User: The target is the fibronectin type-III domain of human von Willebrand factor A domain-containing protein 1: RPQQLHATEITSSGFRLAWPPLLTADSGYYVLELVPSAQPGAARRQQLPGNATDWIWAGLDPDTDYDVALVPESNVRLLRPQILRVRTRPG

The starting nanobody, numbered sequentially along its chain, is: QLQLVESGGGLVQAGGSMRLSCAASRNIGNYLVGWHRQAPGKQRELVAKILFSFMDAADSVKGRFTISRDNTKNTVYLQMNSLKVEDTAVYYCAAEDLRDDPEYWGQGTQVTVSS

The two are predicted to dock like this:
């Protein structure tokens, strides 16, 4: 029963992130970030509309730890960012 | 447990620049780190924040202040350009582990902008 940011469909090259409906398209948007845990300066970033509830990170290195962040941005709701560490499968 | 030490404050003329540093006693690369300020008689306000590579600044300082960090030095910076007298305040560094609730705060550093 996932109530927060979580990962599914983990492969050697990617994974799906999912989260509950926290915003609507009219109430804000999300910024997603992904960094290799050993090299946090090499971030990938994706902006999504507020009604999004998942995203697939692809093209990742196998057997590698990544830190991911979900950053909701809203003028009508104060929401905390969420973070998660996900390890890709061996290649 | 986590100690934060601000430095780099002082007296500066309006229009000038100053860089503040927030040195952490251990790695804070996965923390939400923010610079806050409190001017005399005013409430403390968030000025800028950083999480991983996501960075944002309050509207009142956007375009003038930039937050950054160097994870090899466990240090977060606030670059302040085009300083105004209204930027005069004590500036505090705060760090929060989003998986835990405790916030950690530095002691603050005074910034005084003279006309």
């Amino acid at each position: 029963r996932p109530q927060q940011l979580h990962a599914t469909e983990i492969t050697s090259s990617g994974f799906r992130l999912a989260w509950p409906p926290l915003l609507t398209a009219d109430s804000g948007y999300y910024v997603l970030e992904l960094v290799p845990s050993a090299q946090p300066g090499a971030a990938r970033r994706q902006q999504l509309p507020g009604n999004a509830t998942d995203w697939i990170w692809a093209g990742l290195d196998p057997d590698t730890d990544y830190d991911v962040a979900l950053v909701p941005e809203s003028n009508v709701r104060l929401l905390r960012p969420q973070i998660l560490r996900v390890r890709t499968r061996p290649g | 447990q986590l100690q934060l030490v601000e430095s780099g404050g002082g007296l500066v003329q309006a229009g000038g620049s100053m860089r503040l540093s927030c040195a952490a006693s251990r790695n804070i690369g996965n923390y939400l780190v923010g610079w806050h300020r409190q001017a005399p008689g005013k409430q403390r306000e968030l000025v800028a924040k950083i999480l991983f590579s996501f960075m944002d600044a309050a509207d009142s300082v956007k375009g003038r202040f930039t937050i950054s960090r160097d994870n090899t030095k466990n240090t977060v910076y606030l670059q302040m350009n085009s300083l105004k007298v209204e930027d005069t305040a004590v500036y505090y560094c705060a760090a929060e582990d989003l998986r835990d609730d405790p916030e950690y705060w530095g002691q603050g550093t005074q910034v005084t902008v003279s006309s």

Model: Every structure and outcome here comes from a computer prediction, with no laboratory measurement behind it.

User: What does F52L do in the binder's CDR2?

Model: It comes out ahead in the prediction and becomes the running best. F52 lies against the target's strand residues E33, V35, D67, V68 and A69. Leucine keeps these contacts and also reaches target I83, which suggests that a branched aliphatic side chain fits this patch better than a flat ring.

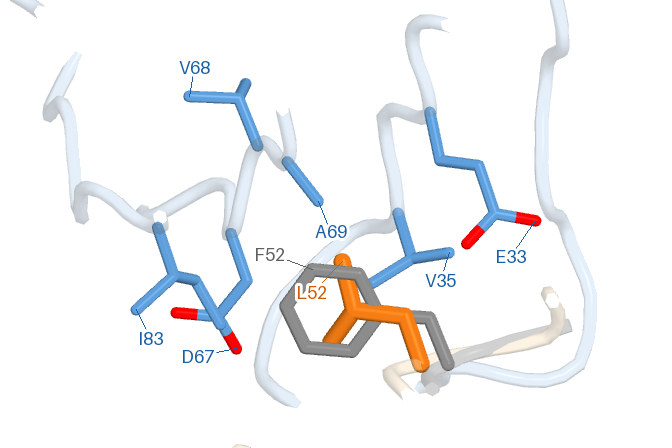
F52L beside target E33, V35, A69 and I83, with the old side chain gray, the new one orange and target residues blue. In every panel, a dashed line is a polar contact in that particular model; only those that persist from model to model count as bonds in the text.

User: What about L51I+F54W?

Model: The design comes out about level, so neither mutation is kept. I51 touches target A69 and P81 as leucine does. W54 retains target V31 and V71 and spreads onto E33 and R45, while binder N30 settles against target I83. The extra contact brings no evident gain.

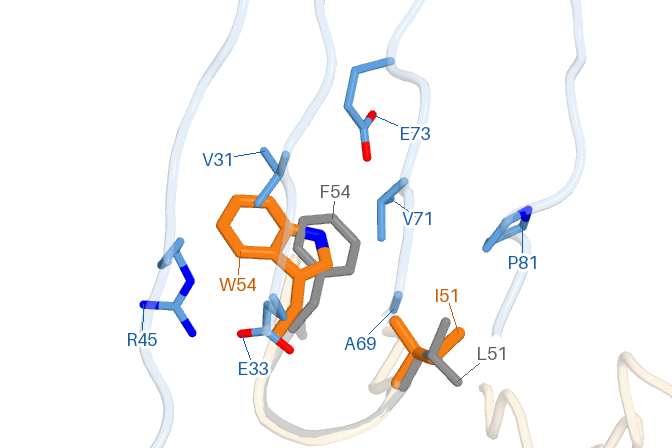
L51I+F54W with target V31, E33, R45, A69, V71 and P81.

User: How does L52M+S53D+L98V fare?

Model: It falls far behind the running best, with no reliable placement on the target. Binder S53 normally hydrogen-bonds to target E33 and R45, and binder L98 rests on target R80, P81 and I83. Aspartate might repel E33 and valine might lack reach, but their effects cannot be separated from methionine's.

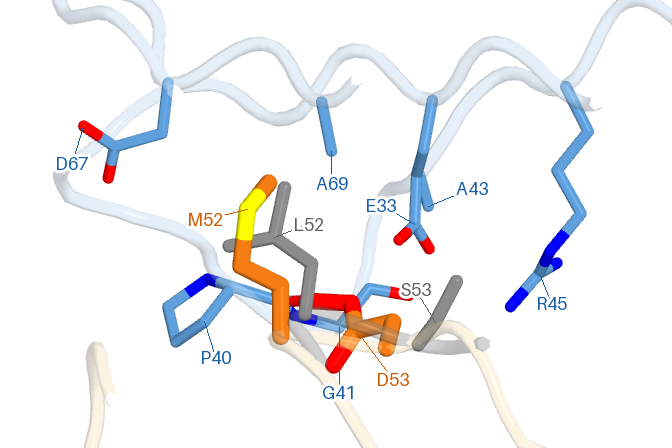
L52M+S53D near target E33, R45, D67 and A69.

User: And L51N+L52K+S53D?

Model: The calculation strongly disfavors it and settles on no clear binding mode. Leucines that cover target V35, A69, P81 and I83 become polar or charged, and an acid again replaces the serine beside target E33. Any of these changes could be responsible.

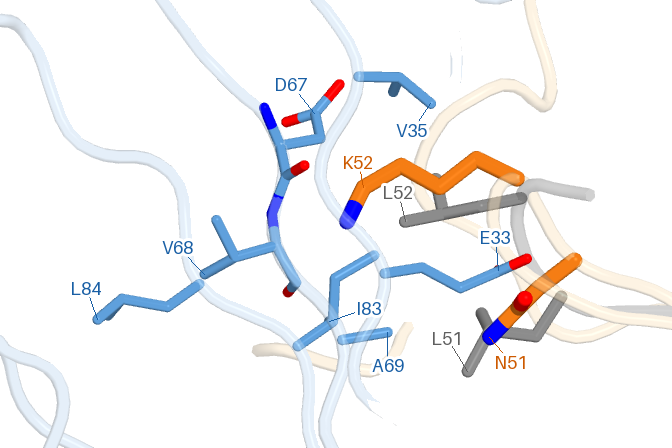
L51N+L52K overlaid on the earlier design's pose, with target E33, V35, A69 and I83.

User: What happens with F54Y+E96R+L98T?

Model: This design comes out behind, and its position on the target is uncertain. Binder E96 forms a salt bridge with target R80, so arginine could turn attraction into repulsion. Threonine also offers less nonpolar surface than L98, and tyrosine adds a hydroxyl to a ring beside target V31 and V71.

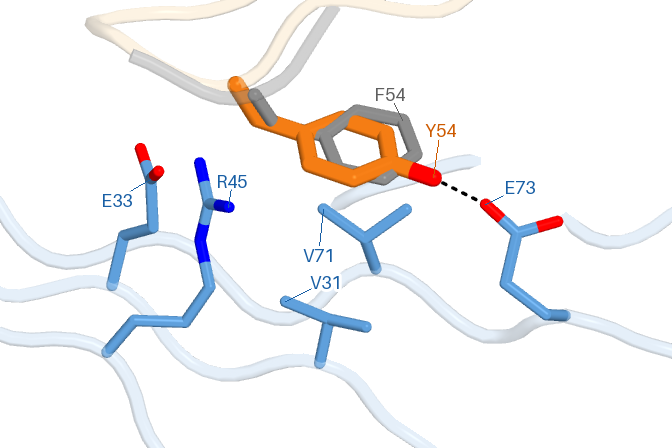
F54Y with target V31, E33 and V71.

User: Does S53N+D101Q change anything?

Model: The prediction is essentially unchanged, and the running best stays. N53 keeps the backbone hydrogen bond to target E33, trading serine's other bonds for one to the target's P40 backbone and a contact with A43. Binder position 101 has no steady partner before or after.

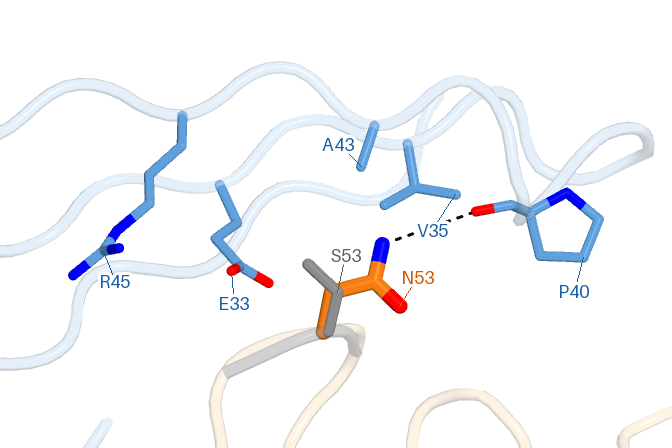
S53N among target E33, P40, A43 and R45.

User: What of E96W+L98Y+R99V in CDR3?

Model: It comes out far behind, without a dependable pose. The mutations remove the acid that pairs with target R80 and replace side chains lying on target P81 and I83. Lost charge pairing and added aromatic bulk are both plausible causes.

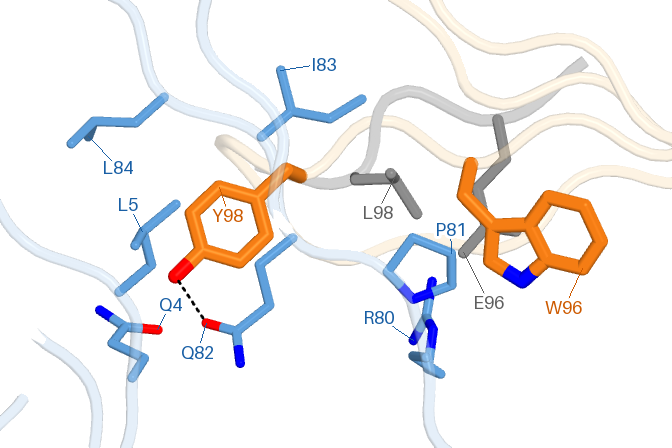
E96W+L98Y near target R80, P81 and I83.

User: How about N30T+S53T+E103L?

Model: The calculation favors it, and all three mutations join the running best. In CDR1, N30 only grazes target D67, I83 and R85, whereas T30 sits against I83. T53 preserves serine's hydrogen bonds to target E33 and R45 and adds contact with A43. Threonine's methyl groups may fill small gaps, though E103L could contribute despite having no steady contact.

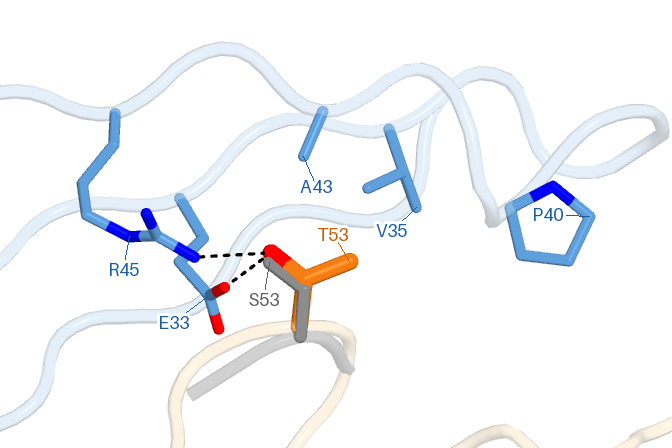
S53T with target E33, A43 and R45.

User: What does E96D+P102E do?

Model: It comes out ahead, and both mutations carry forward. The shorter D96 keeps the salt bridge to target R80, and binder D100 gains a backbone hydrogen bond to that arginine. Position 102 makes no steady contact, while binder L52 loses target A69 and binder F54 loses target E73. A better fit around R80 may outweigh those losses.

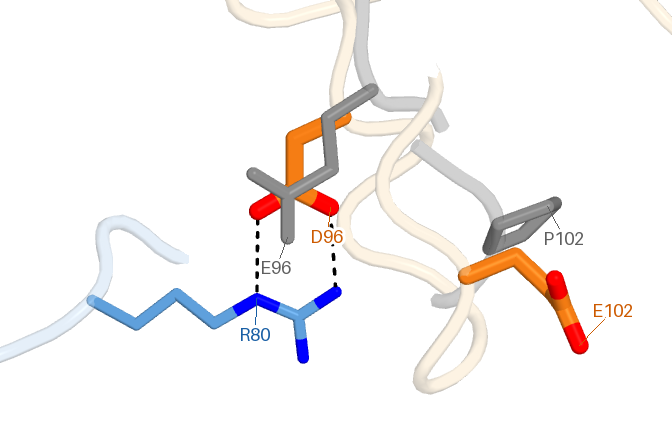
E96D+P102E with target R80.

User: And L51A+F54G+D100L?

Model: This design is heavily disfavored, and no trustworthy complex emerges. Alanine and glycine strip away side chains covering target A69, P81, V31 and V71, a likely cost. D100L might also disturb the loop's backbone bond to target R80.

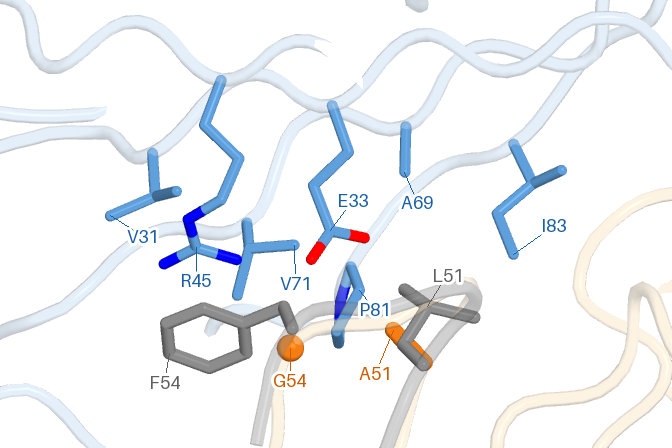
L51A+F54G with target V31, A69, V71 and P81.

User: Where does L52N+T53N+D100L land?

Model: Far behind in the prediction, with its docking unresolved. Asparagine at binder position 53 is tolerated in an earlier design, so suspicion falls more on losing L52's nonpolar contact with target V35 and I83, or on D100L.

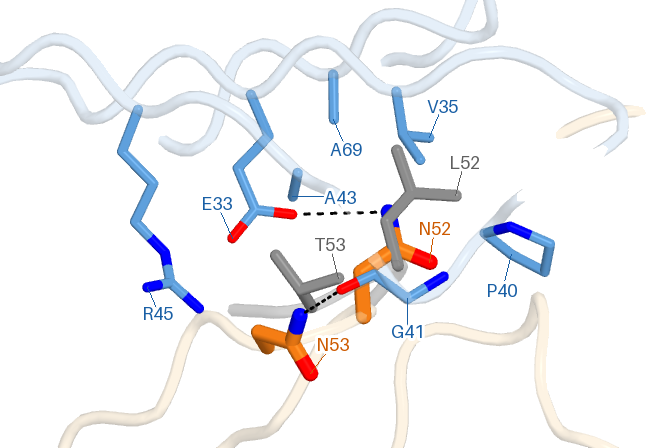
L52N+T53N near target E33, V35 and R45.

User: What about G29S+F54I+D100R?

Model: It is favored by the calculation and becomes the running best. S29 brushes target R85. I54 touches target E33 but gives up phenylalanine's backbone bond there and its contacts with V31 and V71, and R100 loses the bond to target R80.

Elsewhere, binder L52 regains target A69, and binder T53 shifts its packing from target A43 to E33. Target E73 loses both a salt bridge with binder K49 and a like-charge encounter with binder D56. These mixed changes do not clearly explain the gain.

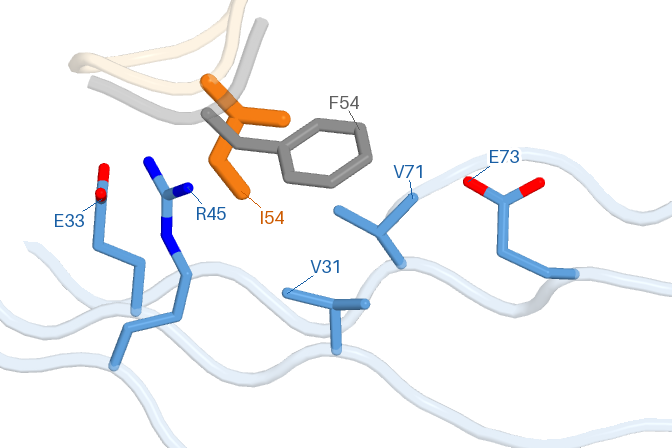
F54I with target V31, E33, V71 and E73.

User: How does L52F+L98Y+R99L compare?

Model: It trails the running best by a wide margin and cannot be placed reliably. Binder L52, L98 and R99 all meet target I83, so introducing larger rings may crowd that area.

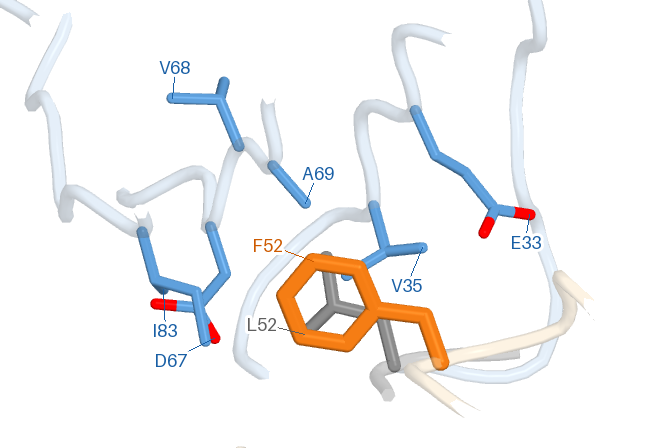
L52F beside target V35, D67, A69 and I83.

User: And R99L alone?

Model: It comes out about even and is not kept. Leucine lies against target I83 just as arginine does, suggesting that this contact needs only a hydrocarbon stretch. That points to L52F, L98Y or the combination as the previous design's problem.

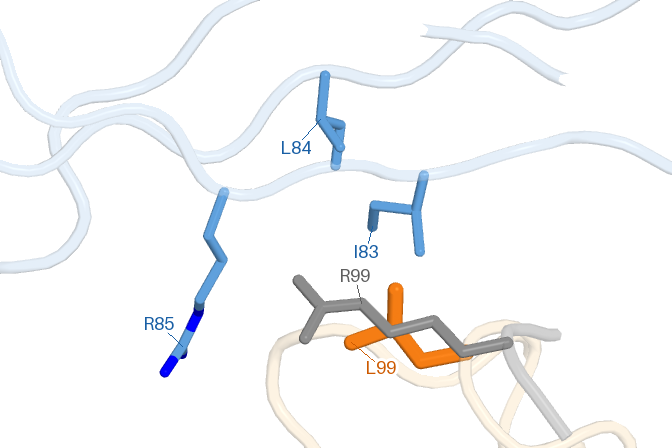
R99L with target I83, L84 and R85.

User: What does L32H do in CDR1?

Model: The calculation disfavors it. Both side chains touch target P81, so no lost contact explains the result. The more polar histidine may simply be a poorer match for proline's nonpolar ring.

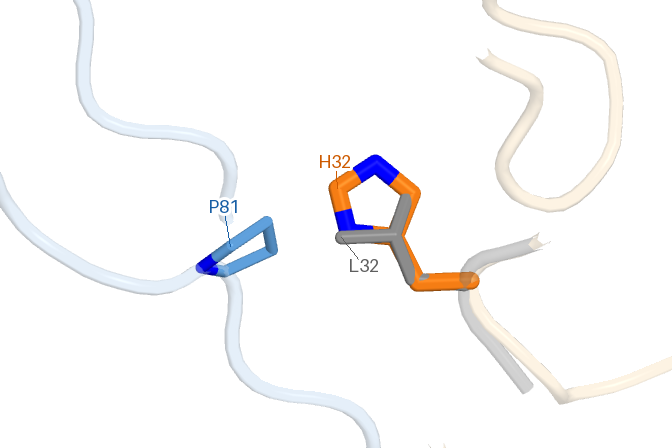
L32H beside target P81.

User: What happens with L32N+L52F+L98Y?

Model: The design comes out far behind, with no convincing bound arrangement. Binder L32 and L98 both contact target P81; one becomes polar and the other bulky. L52F+L98Y recurs from an earlier large loss, which casts suspicion on that pair without isolating it.

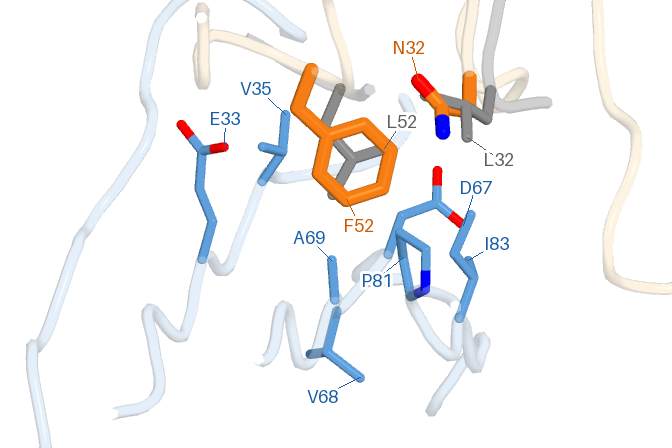
L32N+L52F with target V35, A69, P81 and I83.

User: How about T30N+L52F?

Model: Restoring these starting residues puts the design behind in the prediction. T30's close contact with target D67 and I83 fades to a light touch. F52 exchanges target V35 for E33, and binder L51 picks up target I83. The result agrees with the earlier preference for L52, although T30N may share the cost.

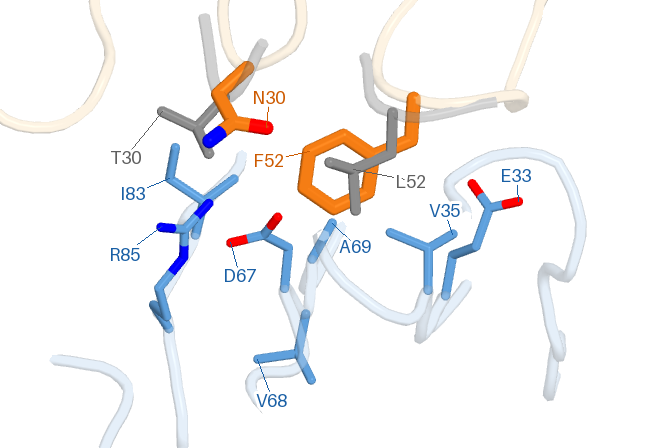
T30N+L52F among target E33, V35, D67 and I83.

User: What is the outcome for L52N+D101K?

Model: It is strongly disfavored. N52 touches and hydrogen-bonds to target E33 but abandons V35, D67, V68, A69 and I83. Binder D101 has a salt bridge with target R80 in the running best, whereas K101 merely lies against it.

Binder T30 also loses target D67 and I83, binder L51 loses target A69, and binder K49 and D56 return to target E73. The new polar contacts apparently cannot make up for the lost packing and the lost pairing with R80.

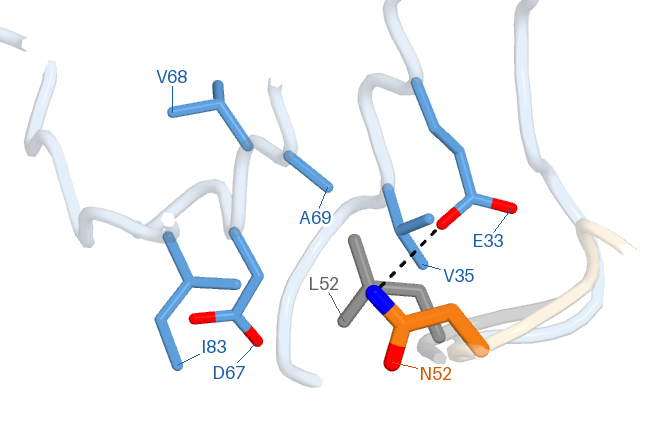
L52N with target E33, V35, A69 and I83.

User: And L52T+T53Y+D101Q?

Model: It falls far behind, leaving the pose in doubt. Threonine shrinks the binder's nonpolar side chain at 52, tyrosine may be too large to bond with target E33 and R45 as T53 does, and glutamine removes a charge facing target R80. Their separate effects are unknown.

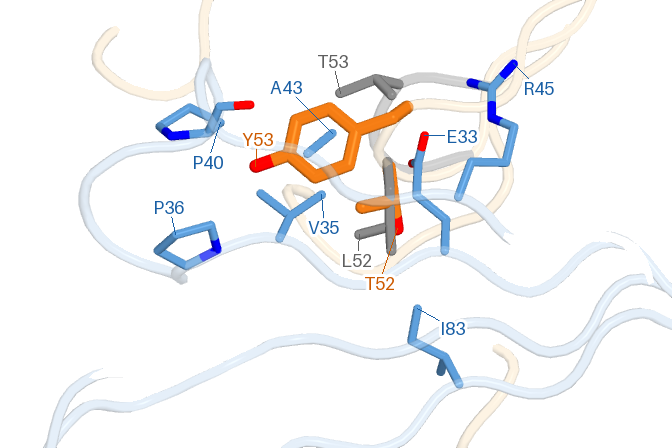
L52T+T53Y overlaid on the earlier design's pose, with target E33, V35, R45 and I83.

User: Which design is best overall?

Model: The one carrying G29S+N30T+F52L+S53T+F54I+E96D+D100R+P102E+E103L comes out far ahead of the start, with a confidently predicted interface.

Its sequence is: QLQLVESGGGLVQAGGSMRLSCAASRNISTYLVGWHRQAPGKQRELVAKILLTIMDAADSVKGRFTISRDNTKNTVYLQMNSLKVEDTAVYYCAADDLRRDELYWGQGTQVTVSS

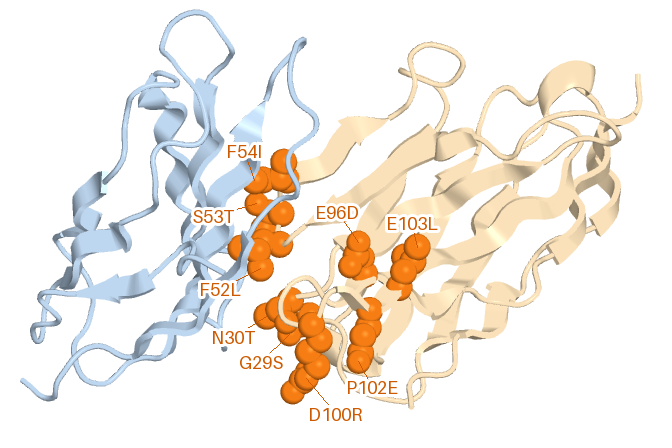
The whole final complex, with the target pale blue, the binder pale orange and side chains that differ from the start as orange spheres.

User: What does this target want from a binder?

Model: The predictions favor aliphatic side chains over the target's V35, A69, P81 and I83. The clearest cases are binder L52, preferred to phenylalanine, and L32, preferred to histidine, since single mutations isolate both. Binder T30, L51, L98 and R99 complete that surface, and leucine serves equally at 99.

Around it, they favor a small hydrogen-bonding residue such as threonine at binder position 53, facing target E33 and R45, and acids at binder positions 96 and 101, facing target R80. Binder position 54 accommodates phenylalanine, tryptophan or isoleucine.

The changes to avoid, judged mostly from combined mutations, are polar residues at binder positions 32 and 52, aspartate or tyrosine at 53, trimming 51 and 54 to tiny residues, replacing L98 with valine, threonine or tyrosine, and positive charge at 96 or 101.